The target is TusB from Oceanospirillales, a subunit of a sulfurtransferase complex. Its binding site combines strand residues (including Y48 and R66), one face of a helix (E72, N75, L76 and S79) and loops carrying G25, D43 to P46, and D64. The binder is a nanobody, and both chains are numbered sequentially rather than by an antibody scheme. All structures and binding effects described here are computed, not measured in the laboratory.

Target sequence: MTTLHLILASSASGIAALPELTAPGDAILLASDGCYLFPEIPDSVPCYVLSQDAAVRGLSYPQDVRLIQDEEWLNLTLSFDNQVSWL

Starting nanobody: QVQLVESGGGSVQAGGSLRLSCAASGSISSIKVMGWFRQAPGKEREGVAALEVVIGLAYYADSVKGRFTVSLDNAKNTVYLQMNSLKPEDTALYYCAAAKRLLRYPLPAEDYDYWGQGTQVTVSA

A model of the two together, with the target as the first chain:
């Protein structure tokens, strides 16, 4: 059973439990103010970022970060058993 | 329960091109990542390219960026490695691999579940 973790939280305290609640096969998607939290994301789990949300915030990431568009977001979401939002 | 069969290896002069194929069969619906690896004599196996199957994101080792391209034909369950501008240092046994889960780092070999037998690529000066 795999989970896509949608990170919407505006502070690191909102995702403090993320390392304990992620499992092999899960992925993390940063959106909205969650785009600021990349430094707090566990290094063991794939991390995606909504491109438009990062662009309007003036954020940039290392070259290996997975920036995706809305169409890719839909396909990514459908490939997981569950989605959990972190506010 | 996944079988991977590589083909397309051979000998070519420097500057030439080759296309490797990896046909996947068996329980392939579980595969999330396909990767290409290579091993030259006396060296560690190294990741060359990888492809996330669902959204089509590709990853490349720095040594091959701009020269190699990974792609997938879903209808044939076959991943390709197009290798252009080949150099003698590209000489190696090339392996196809598959993982059942998304990988944080898709170029290291340690999290891949299934492996092919390999196909030899030899690039002469």
């Amino acid at each position: 059973m795999t989970t896509l973790h949608l990170i919407l939280a505006s502070s690191a305290s909102g995702i403090a439990a993320l390392p304990e609640l992620t499992a092999p096969g899960d992925a993390i998607l940063l959106a909205s103010d969650g785009c600021y939290l990349f430094p707090e994301i566990p290094d063991s789990v794939p991390c995606y970022v909504l491109s438009q949300d990062a662009a309007v915030r003036g954020l940039s990431y290392p070259q290996d970060v997975r920036l995706i568009q809305d169409e890719e977001w839909l396909n990514l979401t459908l490939s997981f058993d569950n989605q959990v939002s972190w506010l | 329960q996944v079988q991977l069969v590589e083909s397309g290896g051979g000998s070519v002069q420097a500057g030439g091109s080759l296309r490797l194929s990896c046909a996947a069969s068996g329980s392939i619906s579980s595969i999330k990542v396909m990767g290409w690896f290579r091993q030259a004599p006396g060296k560690e196996r190294e990741g060359v390219a990888a492809l996330e199957v669902v959204i089509g994101l590709a990853y490349y080792a720095d040594s091959v960026k701009g020269r190699f391209t990974v792609s997938l034909d879903n209808a044939k369950n076959t991943v390709y490695l197009q290798m252009n501008s080949l150099k003698p240092e590209d000489t190696a046994l090339y392996y196809c691999a598959a993982a059942k889960r998304l990988l944080r780092y898709p170029l290291p070999a340690e999290d891949y579940d299934y492996w092919g037998q390999g196909t030899q690529v030899t690039v002469s000066a």

In the starting design, CDR2 meets the target's strands and helix, while CDR3 reaches mainly toward its loops. Each mutant is compared with the working design, the best obtained up to that point.

The first mutant, L57M/R104K/Y105F, is about as good a predicted binder as the start and is set aside. In CDR2, M57 still touches target R66 but leaves Y48. In CDR3, K104 trades the arginine's salt bridge with target D43 for one with D64, and F105 lacks the hydroxyl to keep the tyrosine's hydrogen bond to D43. These contacts apparently tolerate some rearrangement.

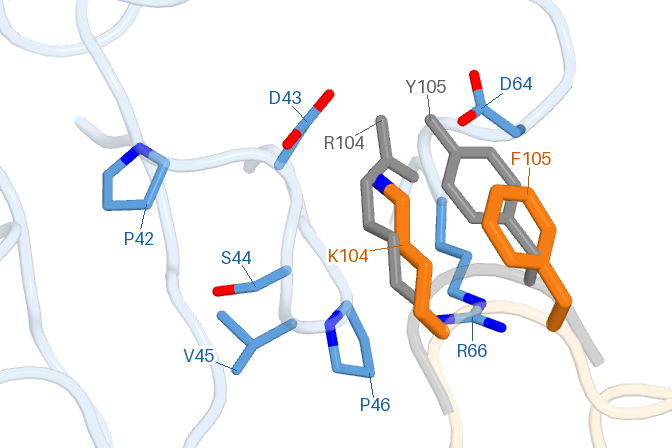
R104K and Y105F near target D43, D64 and R66, with old side chains gray, new ones orange and target residues blue. Throughout, dashed lines are the polar contacts of just the one model drawn; the text goes by what most predictions agree on, which may be fewer bonds.

V33T with R104K also leaves predicted binding essentially unchanged and is not kept. Neither residue at CDR1 position 33 consistently reaches the target. K104 retains the salt bridge to target D43 and the backbone hydrogen bond to R66, so lysine seems able to do the arginine's main work.

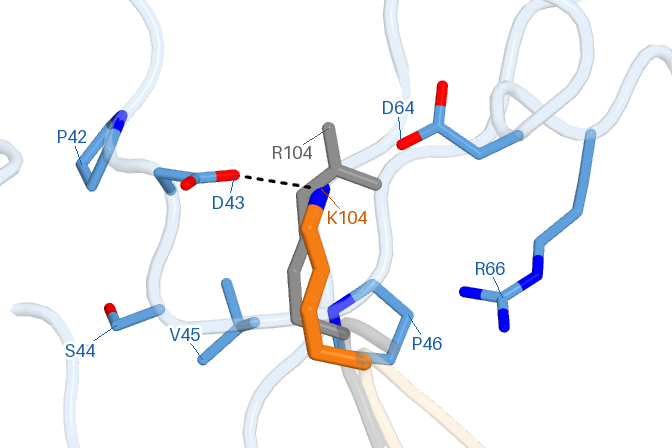
R104K beside target D43, V45 and R66.

Combining I55N with Y105F gives a poorer predicted binder, which cannot be placed reliably on the target. CDR2 residue I55 had rested against target Y48 and L76, a hydrophobic surface ill suited to asparagine. Since Y105F appeared earlier in a neutral mutant, I55N is the likelier cause.

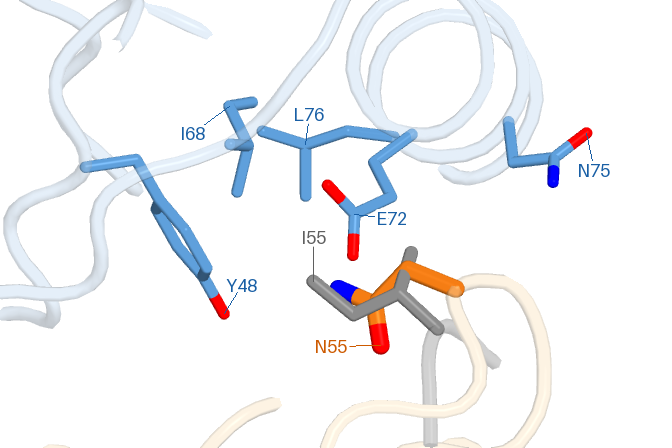
I55N with target Y48 and L76.

The CDR3 mutant L103F/Y105L is a far poorer predicted binder, and its position on the target is uncertain. L103 had bonded to target R66 through its backbone, which a bulky ring might displace, while leucine at 105 cannot reproduce the hydrogen bond to D43. Either substitution could be responsible.

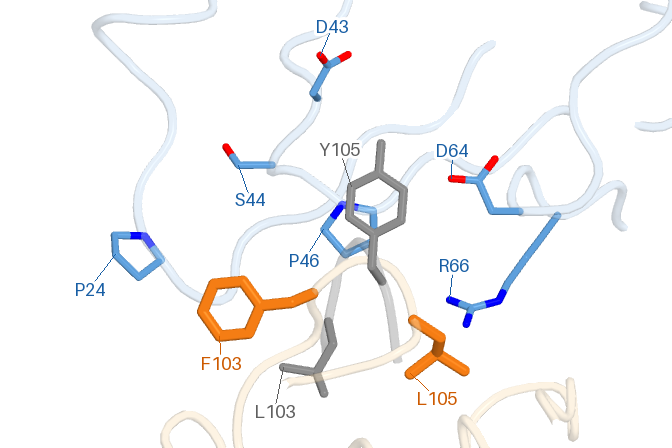
L103F and Y105L near target D43, P46 and R66.

V54G with L102P likewise yields a far poorer predicted binder, with no dependable binding mode. Glycine removes the CDR2 side chain that touched target N75 and S79, and proline replaces the CDR3 leucine that met F80. Both could also disturb their loops, one by adding flexibility and the other by restricting it.

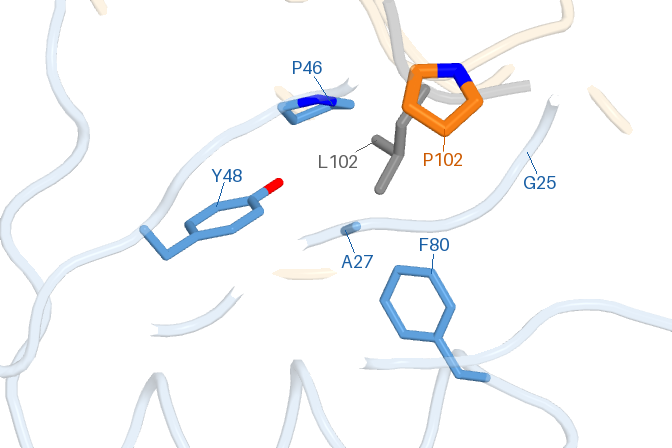
L102P among target P46, Y48 and F80.

The CDR2 mutant E52D/V54H/I55L is a poorer predicted binder and has no well-defined placement. E52 had formed a hydrogen bond to target Y48 and a salt bridge with R66, and the shorter aspartate may not reach both. The other substitutions reshape the surface facing the target helix, so the cause remains open.

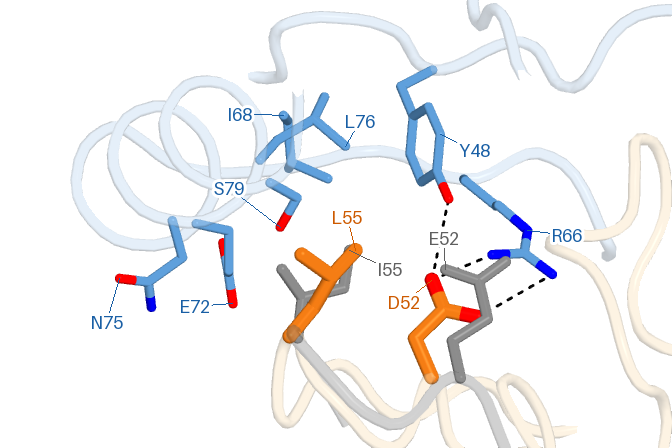
I55L and E52D near target Y48, R66 and L76.

Together, E52S, Y59F and P106Y make a far poorer predicted binder, again without a reliable docked structure. Serine gives up the charge that paired with target R66, and phenylalanine at CDR2 position 59 gives up a hydrogen bond to the same arginine. Tyrosine adds bulk where binder P106 only grazed it. The losses around R66 offer a plausible explanation.

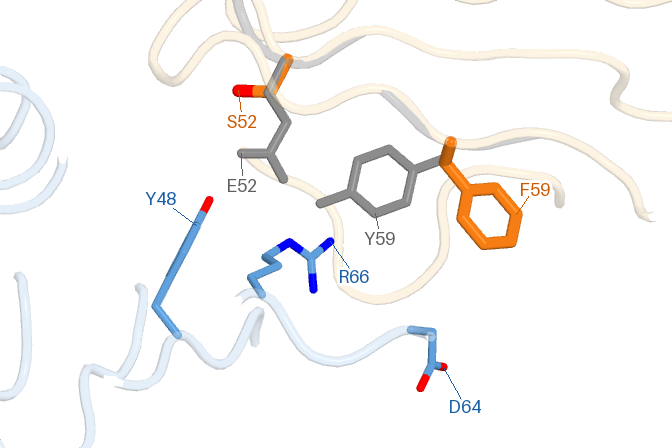
Y59F and E52S near target Y48 and R66, with the mutant laid onto the earlier design's pose.

The CDR3 mutant R101L/L103R/R104K is a better predicted binder and becomes the working design. L101 stays against target G25, while R103 makes only glancing contacts and loses the backbone bond to R66. K104 bridges both target D43 and D64, and CDR1 residue K32 gains contact with S79. Because R104K appeared in two neutral mutants, the gain probably depends on its new neighbours.

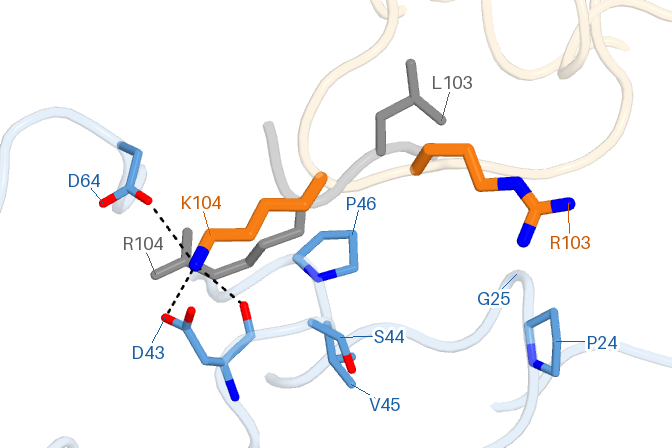
R104K and L103R with target G25, D43, P46 and D64.

Adding Y59H and L102V produces a better predicted binder, and both are carried forward. Binder Y59 had drifted out of steady contact, whereas H59 lies against target R66. The smaller V102 keeps target P46 but leaves Y48. Binder I55 now also reaches E72 and N75 on the helix, and R103 makes the backbone bond to R66. This reseating may outweigh the loss of K104's salt bridge to D43.

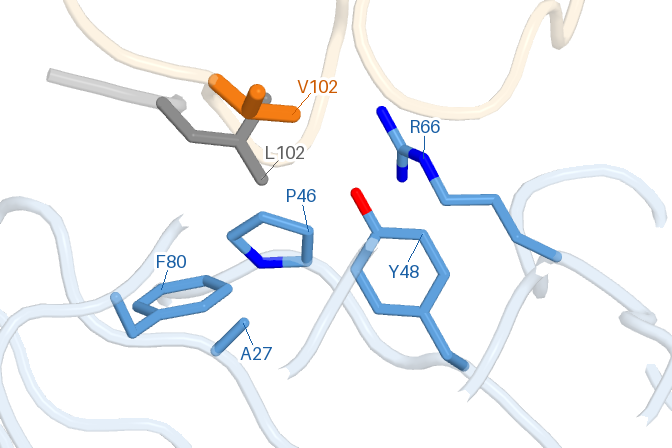
L102V near target P46 and Y48.

E52Q with L57F is a far poorer predicted binder, for which no trustworthy complex emerges. Glutamine has the length of glutamate but cannot form its salt bridge with target R66. Phenylalanine may also crowd that arginine, which binder L57 had touched.

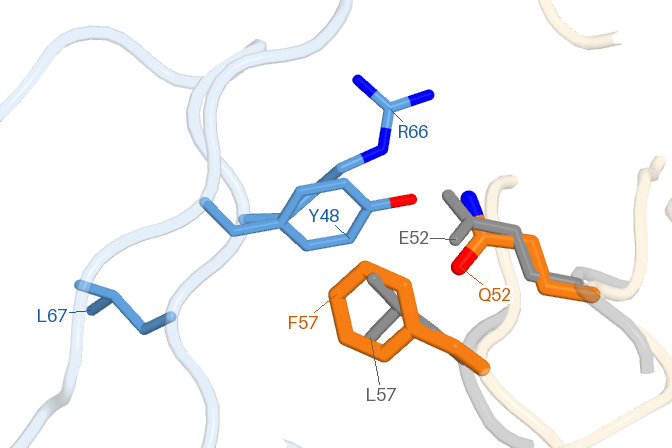
E52Q and L57F near target Y48 and R66, with the mutant laid onto the earlier design's pose.

G56D in CDR2 and K100L in CDR3 give a better predicted binder, which becomes the working design. Neither position contacts the target consistently before or after, and elsewhere the interface only loses some packing. The contacts do not explain the gain, although an effect on loop shape or overall charge is possible.

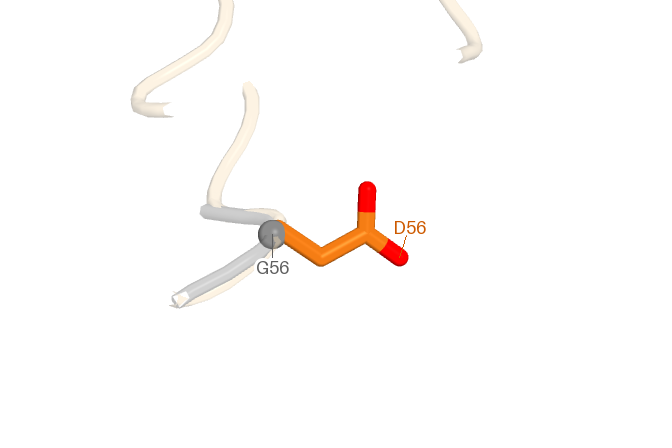
G56D, with no target residue close enough to be drawn.

The mutant R103K/Y105Q is a far poorer predicted binder. Although lysine preserves the charge at 103, the backbone hydrogen bond to target R66 disappears. Binder Y105 had by now settled against target D64, whereas glutamine merely brushes R66. Together these changes suggest a loosened CDR3.

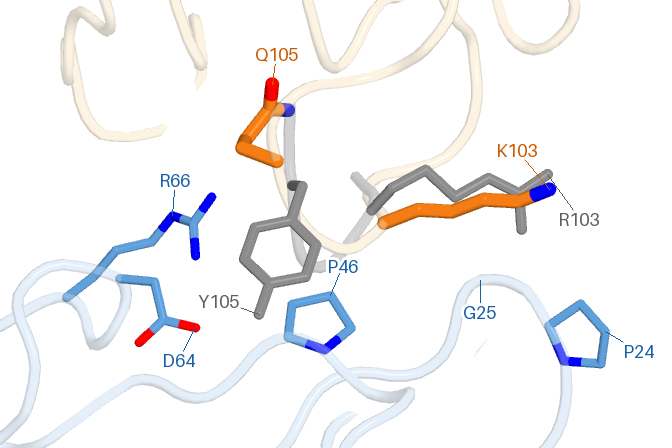
R103K and Y105Q near target P46, D64 and R66.

Pairing E52A with R103M also makes a far poorer predicted binder, whose placement is unresolved. Alanine can provide neither the hydrogen bond to target Y48 nor the salt bridge to R66. Methionine might additionally shift the CDR3 backbone that bonded to R66, so the loss cannot be assigned to position 52 alone.

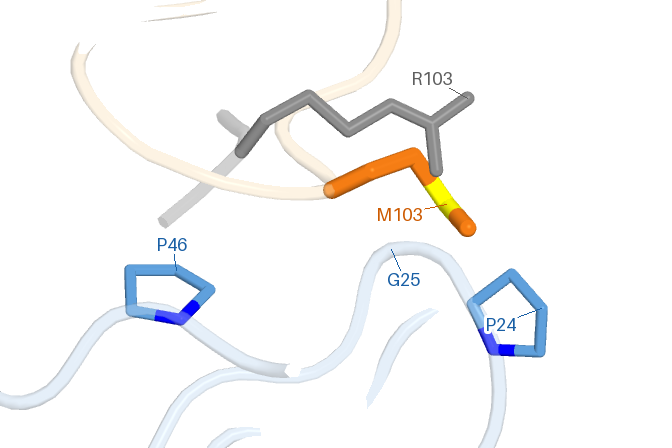
R103M near target P24, G25 and P46, with the mutant laid onto the earlier design's pose.

With K32Q and V102F, the nanobody is a far poorer predicted binder and lacks a convincing orientation. Binder K32 had donated a hydrogen bond to the backbone of target S79, which the shorter, neutral glutamine may not sustain. Phenylalanine may be too large for the space valine occupied beside target P46.

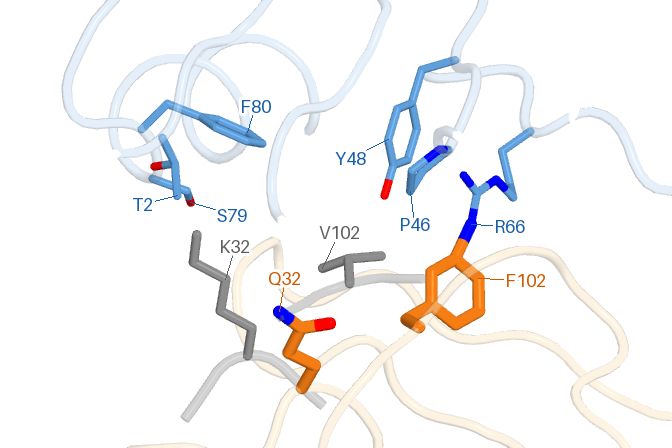
V102F and K32Q near target P46, Y48 and S79.

The CDR2 mutant V54A/L57M is a better predicted binder and is adopted. Alanine only skims target N75 and S79, where valine had made fuller contact, and methionine rests on R66 as leucine did. A smaller side chain may let the loop sit more comfortably against the helix, but the contacts give no clear reason for the improvement.

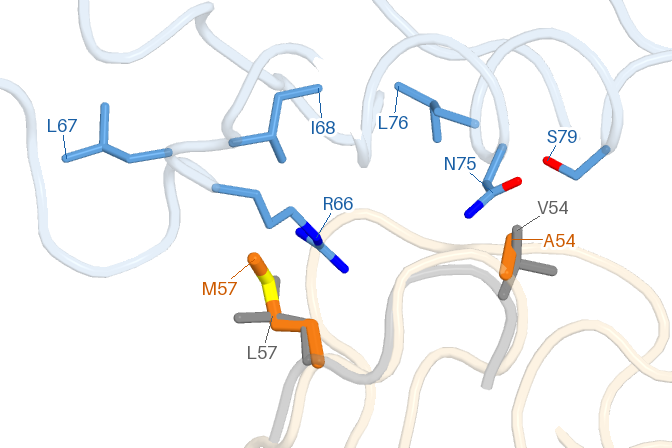
V54A and L57M near target R66, N75 and S79.

V102L with R103P is neither a better nor a poorer predicted binder, so the working design stands. L102 touches target Y48 as well as P46, and the added contact brings no net benefit. P103 preserves the backbone hydrogen bond to target R66, suggesting that main-chain geometry matters more here than positive charge.

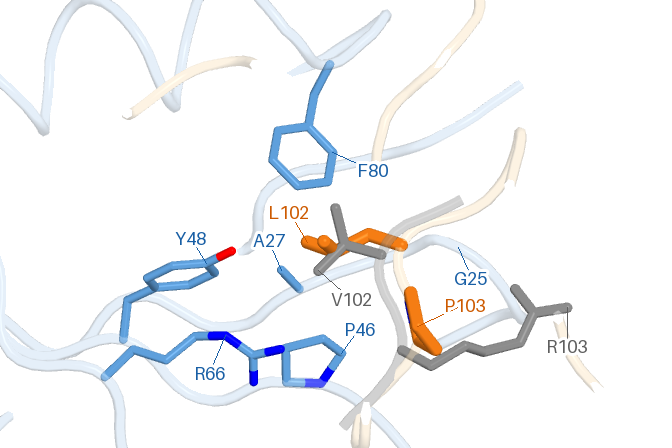
V102L and R103P with target P46, Y48 and R66.

The best design overall is therefore the one obtained with V54A/L57M, which also carries G56D, Y59H, K100L, R101L, L102V, L103R and R104K. It is a far better predicted binder than the start, and its interface is modelled with confidence.

Final nanobody: QVQLVESGGGSVQAGGSLRLSCAASGSISSIKVMGWFRQAPGKEREGVAALEVAIDMAHYADSVKGRFTVSLDNAKNTVYLQMNSLKPEDTALYYCAAALLVRKYPLPAEDYDYWGQGTQVTVSA

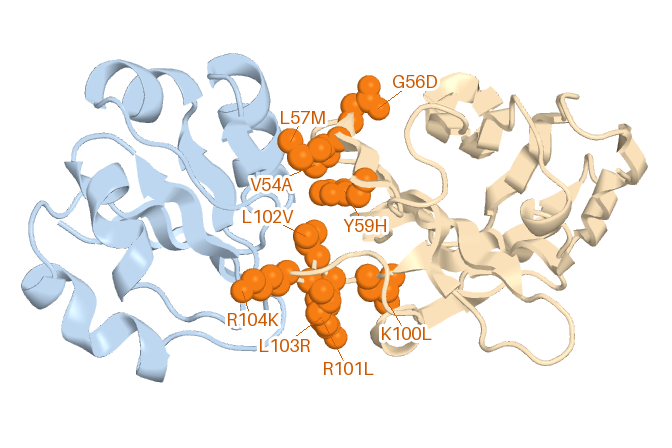
The final complex, with the target pale blue, the binder pale orange and side chains that differ from the start shown as orange spheres.

On this target, the predictions favor a binder organized around R66 and Y48. Glutamate at binder position 52 engages both, while M57 and H59 lie against R66 and the CDR3 backbone at 103 and 104 hydrogen-bonds to it. Arginine or proline at 103 can support that arrangement. The target's helix suits hydrophobic isoleucine at 55 with a small alanine at 54, and binder K32 reaches the backbone of S79. The target's loops suit a positive side chain at 104 for D43, aliphatic residues at 101 and 102 for G25 and P46, and tyrosine at 105 beside D64.

The predictions argue most consistently against replacing E52, since every mutant that does so fares worse. They also caution against a polar residue at 55, glycine at 54, proline at 102, phenylalanine at 57, 102 or 103, and non-aromatic residues at 105. Each of these was tested alongside other substitutions, so their individual effects remain inferences.